The target was a LytTR family DNA-binding domain-containing protein from Leuconostoc lactis.

Target sequence: MTLPSSHQREIVDVNDMIYIASNVMASHRATIYCEQRQIDLRATMKTLADLSDKLIQIHAAYVINRDKICYLDWHNHTVILDTCVALPYSKRHFKQLQTLLKSSIDKM

Starting minibinder sequence: MIIEKIVKKLIERAKREKAKPKLVLNRYSLELYVKRRGIELSEKEMDELMKIMRKKYKKLGFEVYSDKESKKLIKEALQ

Backbone model:
């Protein structure tokens, strides 16, 4: 997929993406955490989530790759990814995440 | 050798991420990590990998769940 940029250096394989974080205090700045690198760019979480059906916004500050979901800790409202990263999710996303988790396990 | 490569990659990732997402190690997530990336490890190799990762995570101050705690959380999430 191509990131919202005019430069070819911003072409990224979505399968390489783990999650995306924004700094809500820094206007529309985001960091994409990939398997082997990170990419800093000016973009919103909504814009980045709309680039692929694999990217799910789970929080005002976080987008995840649905294929990296490992499990949920609903007591702490966190999703755990297979790289051992735990990210907070907004309560409204719990049912969506639960459905995605069940689907991920069935494919195993 | 393959175990050393996996450990290096995951530890470098843990150190590199500056945003403070919580880092949580458990055996289930590590099994998915290797499986989803096409890495085949025997049960003994997985035991060794988990042992090494547990030591390094604790040394860096990150949380490590016991196998019992991890299985409970996974079961609860699927219910």
């Amino acid at each position: 997929m191509t990131l919202p940029s005019s430069h070819q250096r911003e072409i990224v394989d979505v399968n390489d993406m783990i999650y995306i974080a924004s700094n809500v205090m820094a206007s529309h700045r985001a960091t994409i955490y990939c398997e082997q690198r990170q990419i800093d760019l000016r973009a919103t979480m909504k814009t980045l989530a709309d680039l692929s059906d694999k990217l799910i916004q789970i929080h005002a500050a976080y987008v995840i790759n649905r294929d990296k979901i490992c499990y949920l800790d609903w007591h702490n409202h966190t999703v755990i990814l297979d790289t051992c990263v735990a990210l907070p999710y907004s309560k409204r996303h719990f049912k969506q995440l639960q459905t995605l988790l069940k689907s991920s396990i069935d494919k195993m | 050798m393959i175990i050393e490569k996996i450990v290096k990659k995951l530890i470098e990732r843990a150190k590199r991420e500056k945003a403070k997402p919580k880092l949580v190690l458990n055996r289930y997530s590590l099994e998915l990590y290797v499986k989803r990336r096409g890495i085949e490890l025997s049960e003994k190799e997985m035991d060794e990998l988990m042992k090494i990762m547990r030591k390094k995570y604790k040394k860096l101050g990150f949380e490590v769940y016991s196998d019992k705690e991890s299985k409970k959380l996974i079961k609860e999430a699927l219910q």

All structures and effects on binding were derived from computation, and none was measured by experiment.

The first design carried S70V, which improved predicted affinity over the starting sequence. Binder Ser70, in the fourth helix, had made no lasting contact with the target, whereas valine rested against target Tyr71. A small nonpolar side chain probably suited this aromatic surface, although binder Lys18 and Arg36 also picked up contacts. This design became the incumbent.

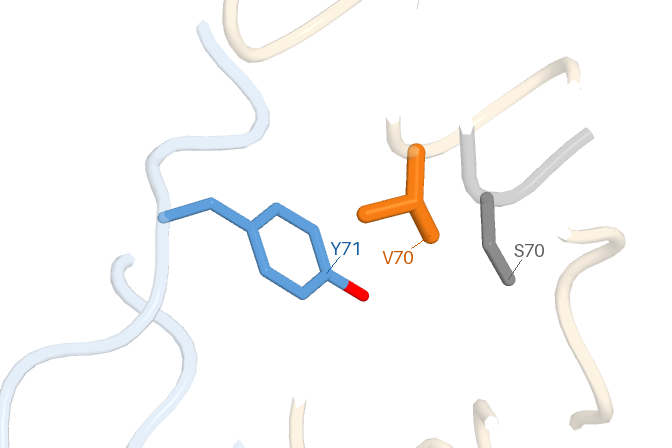
S70V is shown beside target Tyr71, with the old side chain in gray, the new one in orange and target residues in blue. Only one of the repeated predictions is pictured each time, with dashes for its possible hydrogen bonds; some don't hold up in repeat predictions, and the text doesn't count them.

The predicted effect of R36Q on binding, judged against the incumbent, was a large reduction. From the second helix, binder Arg36 had hydrogen-bonded to the backbone of target Asp67, Lys68 and Ile69 and to Ser104, and had formed a salt bridge with Asp82. Glutamine only grazed Asp67. Being shorter and neutral, it apparently could not replace the arginine in this network, and the change was dropped.

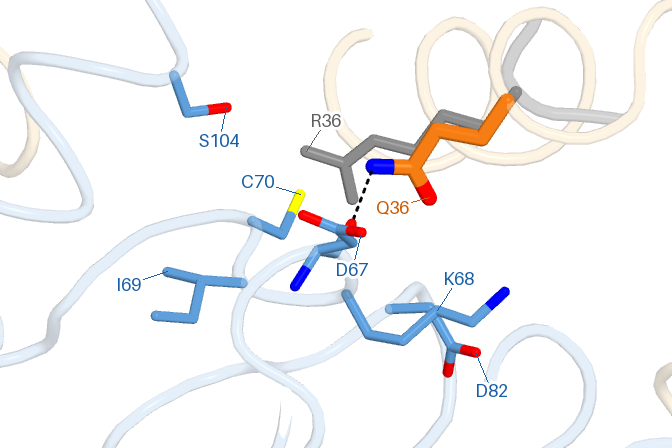
R36Q is shown with target Asp67, Lys68, Ile69, Cys70, Asp82 and Ser104.

All told, the S29F design was predicted to bind more weakly than the incumbent. Binder Ser29, also in the second helix, had lain against target Cys70, and phenylalanine extended this contact to Tyr71 and Ile80. However, binder Asn26 lost both its hydrogen bond and its packing with target Tyr71. The ring may have crowded a site that was already well filled, so serine was retained.

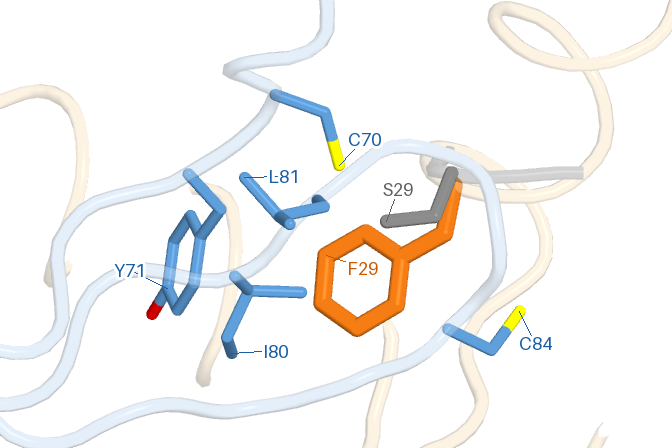
S29F is shown with target Cys70, Tyr71, Ile80, Leu81 and Cys84.

In a word, the computed effect of K22Q was neutral. Binder Lys22, in the strand, had paired with target Ala86 through a backbone hydrogen bond. Glutamine preserved the bond while giving up the packing against that residue. The backbone therefore seemed to matter more here than the side chain or its charge, and the incumbent stood.

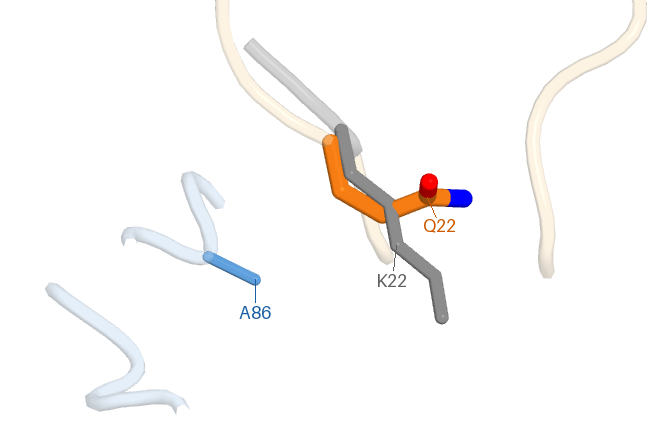
K22Q is shown next to target Ala86.

Y33N greatly weakened predicted affinity for the target. Binder Tyr33, in the second helix, had covered target Asp82 and Thr83. Asparagine stayed against Asp82 and hydrogen-bonded to its backbone but no longer reached Thr83, which also lost contact with binder Leu10. The new polar bond was presumably poor compensation for the broad face of an aromatic ring, and tyrosine was kept.

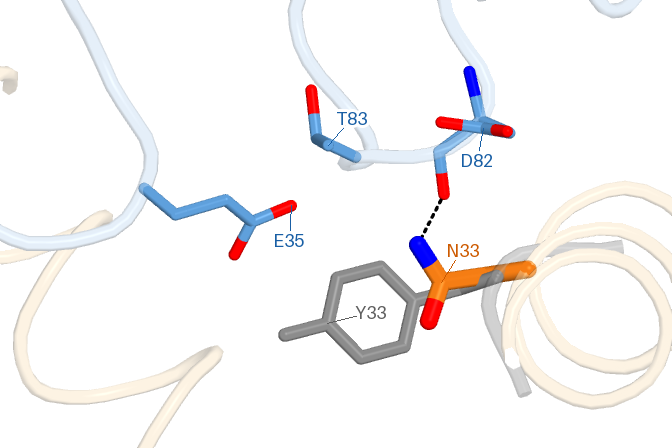
Y33N is shown with target Glu35, Asp82 and Thr83.

The effect of E17H on modelled binding was negligible. Binder Glu17, in the loop after the first helix, had hydrogen-bonded to target Tyr19 and leaned against target Tyr19 and Tyr33. Histidine reproduced these contacts, suggesting that the site accepted another polar side chain and did not require a negative charge. The change was not carried forward.

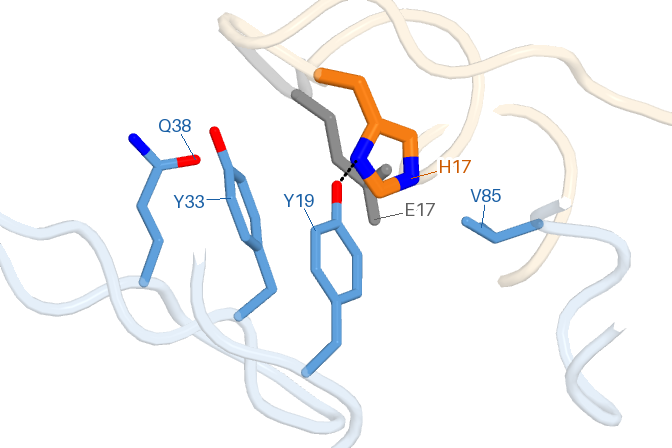
E17H is shown with target Tyr19, Tyr33, Gln38 and Val85.

The V24F design was expected to bind far more weakly than the incumbent. Binder Val24 had joined the strand to target Cys84 by a backbone hydrogen bond. Phenylalanine made side-chain contact with target Ile80 and Ala86, but that bond disappeared, as did the contacts of binder Ser29 with target Cys70 and binder Tyr57 with target Cys84. The bulky ring probably pushed the strand out of its pairing position, and valine was retained.

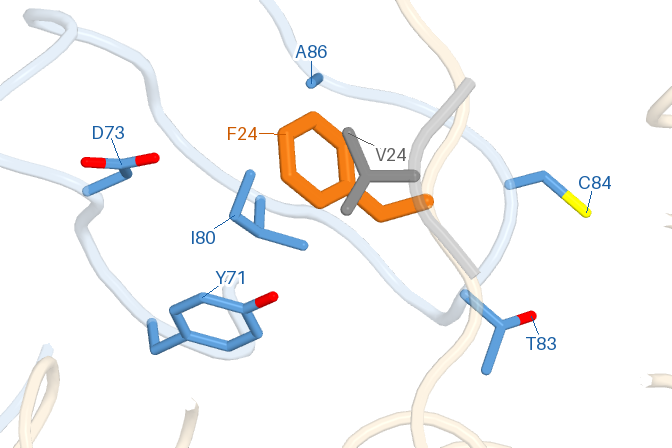
V24F is shown with target Tyr71, Asp73, Ile80, Thr83, Cys84 and Ala86.

For L73S, the predicted verdict was an improvement. Binder Leu73, in the fourth helix, had contacted target Tyr71 and Asp73, while serine contacted only Tyr71. Elsewhere, binder Lys9 gained a salt bridge with target Glu35 and binder Val24 reached target Ile80, although hydrogen bonds from binder Asn26 and Tyr65 were lost. Removing a bulky nonpolar group from beside an aspartate may have let the binder settle more favorably, but the mixed contacts left the cause uncertain. S70V+L73S became the incumbent.

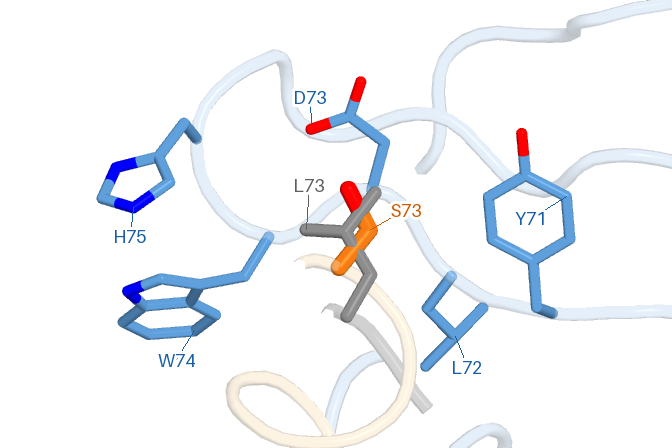
L73S is shown with target Tyr71, Leu72, Asp73, Trp74 and His75.

Y33W left predicted affinity essentially as it was. Like tyrosine, the binder tryptophan covered target Asp82 and Thr83, and it added a hydrogen bond to Glu35. Binder Lys9 and Arg13 lost polar contacts around that same glutamate, while binder Arg16 gained one. Together with the asparagine result, this suggested that position 33 needed a large ring but could accept either aromatic residue tested. The incumbent was unchanged.

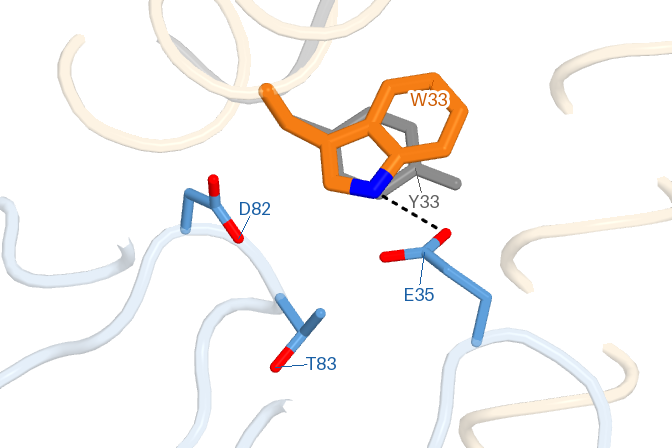
Y33W is shown with target Glu35, Asp82 and Thr83.

Judged against the incumbent, the effect of L32Q on computed binding was a steep reduction. Binder Leu32, in the second helix, had sat against target Cys70. Glutamine did so too, although binder Ser29 lost its own contact there. The contacts alone did not account for so large an effect, but a polar amide may have been costly to bury against the cysteine. Leucine was kept.

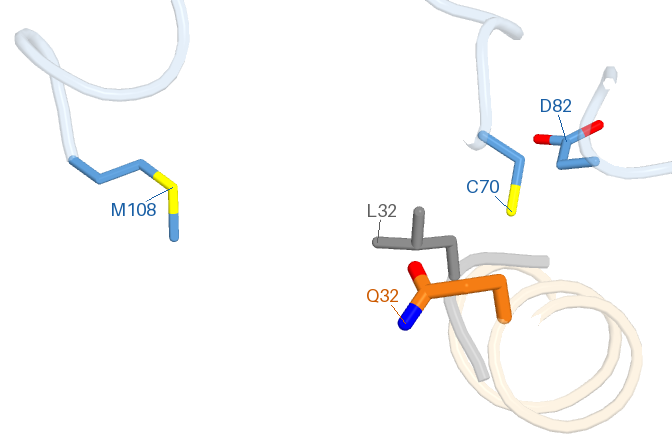
L32Q is shown with target Cys70, Asp82 and Met108.

Overall, the R37M design bound much more weakly in the prediction. Binder Arg37, in the second helix, had formed salt bridges with target Glu35 and Asp82, whereas methionine made no persistent contact. New contacts from binder Arg13, Arg16 and Tyr33 did not make up the difference. The acidic pair appeared to need a positive partner at this position, and the change was discarded.

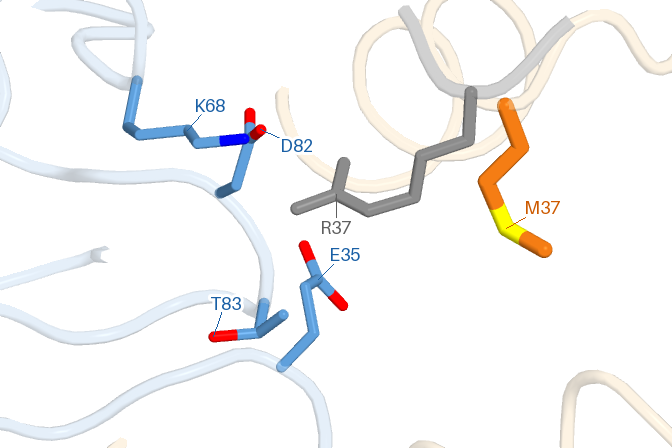
R37M is shown with target Glu35, Lys68, Asp82 and Thr83.

In short, L25W was predicted to be far worse. Binder Leu25, in the loop just after the strand, had only brushed target Cys84, and tryptophan did no more. The salt bridge between binder Lys9 and target Glu35 was lost, but the contacts offered little explanation beyond that. The larger side chain may have disturbed the binder's own packing, and leucine stayed in place.

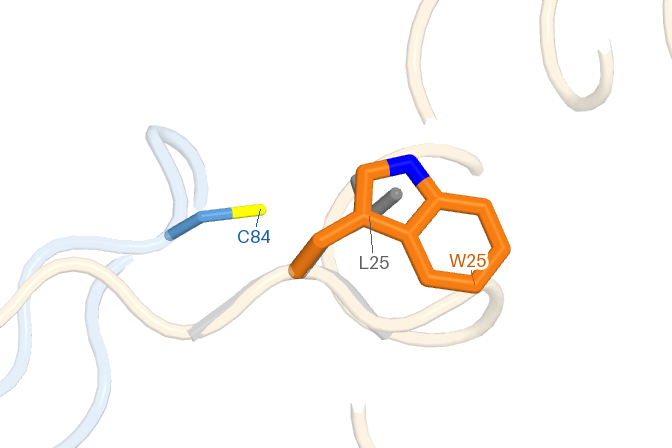
L25W is shown near target Cys84.

Q79D had no appreciable effect on predicted affinity. Binder Gln79 was the C-terminal residue and made only glancing contact with target Gln98, as did the aspartate that replaced it. The added negative charge presumably remained in solvent, and the incumbent stood.

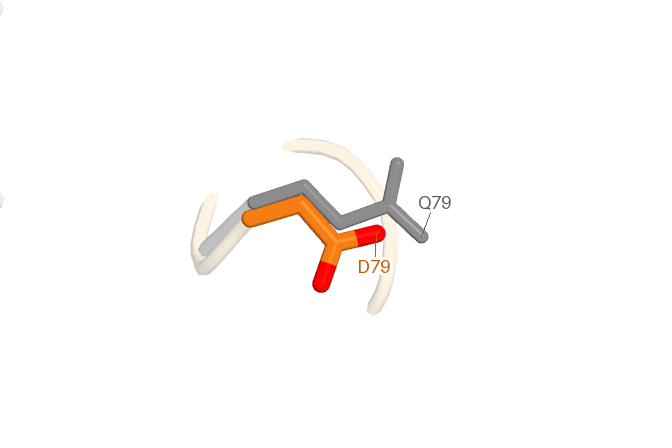
Q79D is shown alone, with no target residue close enough to be drawn.

The effect of R36M on expected binding was a large reduction relative to the incumbent. Binder Arg36 had hydrogen-bonded to the backbone of target Asp67, Lys68 and Ile69 and paired with Asp82, while methionine merely skimmed the two aspartates. Neither a polar amide nor a long nonpolar chain had thus substituted for arginine. This pointed to the charged, hydrogen-donating guanidinium group as the important feature, and arginine was retained.

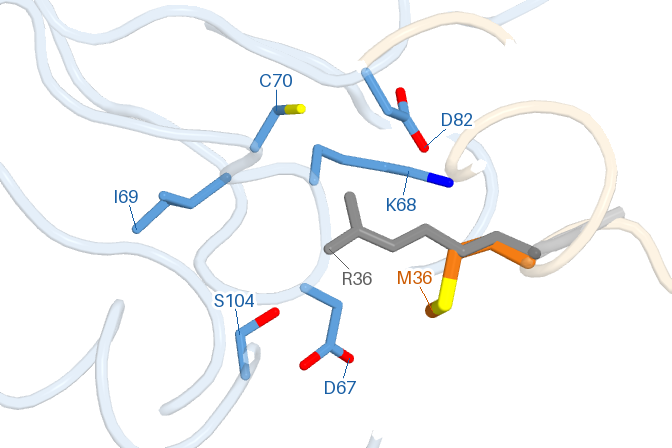
R36M is shown with target Asp67, Lys68, Ile69, Cys70, Asp82 and Ser104.

On balance, the S73G design was predicted to bind less strongly. Binder Ser73 had rested on target Tyr71, whereas glycine lost this contact and only just reached Leu72, although binder Asn26 regained its hydrogen bond to target Tyr71. Glycine also tends to destabilize helices. Since serine had outperformed both leucine and glycine, the position seemed to favor a small side chain over a bulky one or none, and serine was kept.

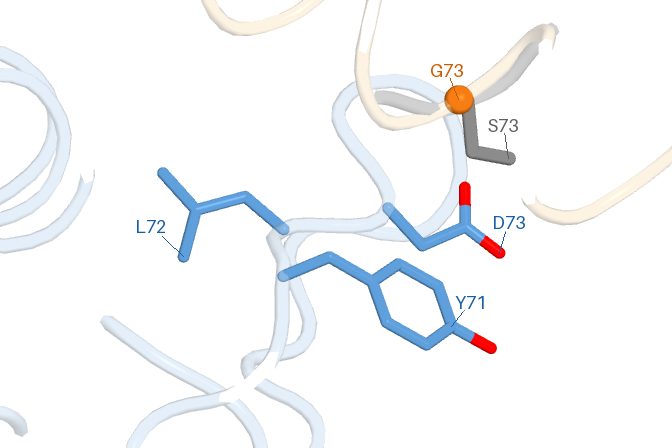
S73G is shown with target Tyr71, Leu72 and Asp73.

The computed outcome of Q79V was, in a word, neutral. Valine at the binder's C-terminus made the same marginal contact with target Gln98 as glutamine had, and the distant hydrogen bond from binder Glu17 to target Tyr19 lapsed. Polar, acidic and nonpolar residues had all fared alike here, which implied that this side chain contributed little. The change was not adopted.

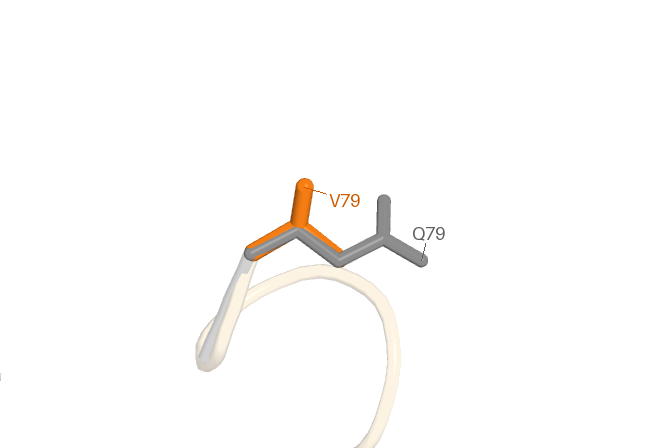
Q79V is shown without target residues, none being near enough to draw.

L23Q improved predicted affinity for the target. Binder Leu23, in the strand, had lain against target Val85, while glutamine only lightly contacted Cys84 and Val85. Binder Lys9 gained contact with target Gln36, and binder Arg13 lost a hydrogen bond to the backbone of target Cys34. These shifts did not explain the gain, though a polar residue may have suited a partly exposed position. The change was carried forward.

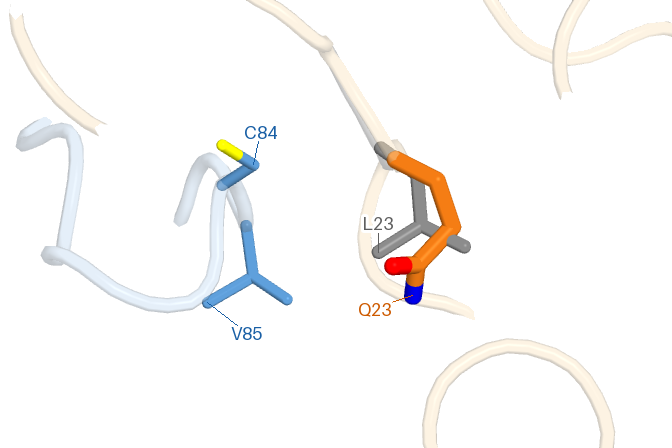
L23Q is shown with target Cys84 and Val85.

The best design overall was therefore L23Q+S70V+L73S. It was predicted to bind far better than the starting design, and its interface was modelled with confidence.

Final sequence: MIIEKIVKKLIERAKREKAKPKQVLNRYSLELYVKRRGIELSEKEMDELMKIMRKKYKKLGFEVYSDKEVKKSIKEALQ

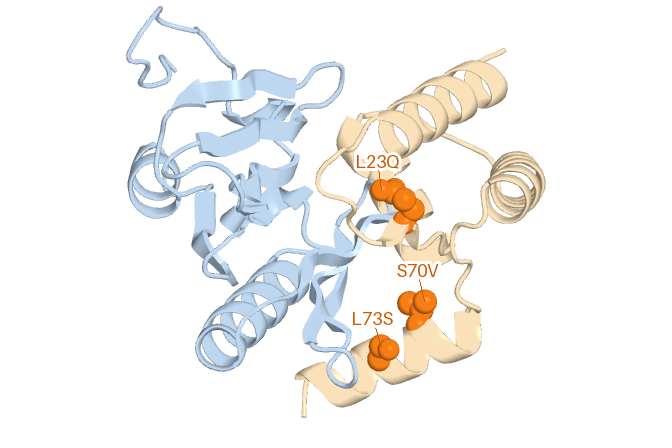
The final complex is shown with the target in pale blue, the binder in pale orange and the side chains that differ from the start as orange spheres.

Taken together, the predictions favored a binder anchored by its second helix. They called for arginine at binder position 36, facing target Asp82 and the backbone from Asp67 to Ile69, and at position 37, bridging target Glu35 and Asp82. Beside these, they preferred a large aromatic residue at 33 over target Asp82 and Thr83, and nonpolar leucine at 32 with small serine at 29 against target Cys70. In the binder strand, they favored backbone pairing with target Ala86 and Cys84, with compact valine at 24 and glutamine over leucine at 23.

Around target Tyr71, the preference was for modest side chains, namely valine at binder position 70 and serine at 73. Binder Tyr28 and Ile74 also met this tyrosine, and binder Leu78 lay against target Leu101, Lys102 and Ile105, but these positions were not varied. Binder positions 17, 22 and 79 tolerated the replacements tried. The predictions disfavored neutral residues in place of either anchoring arginine, polar amides at 32 or 33, glycine at 73, and large rings at 24, 25 or 29, even where a ring reached more of the target.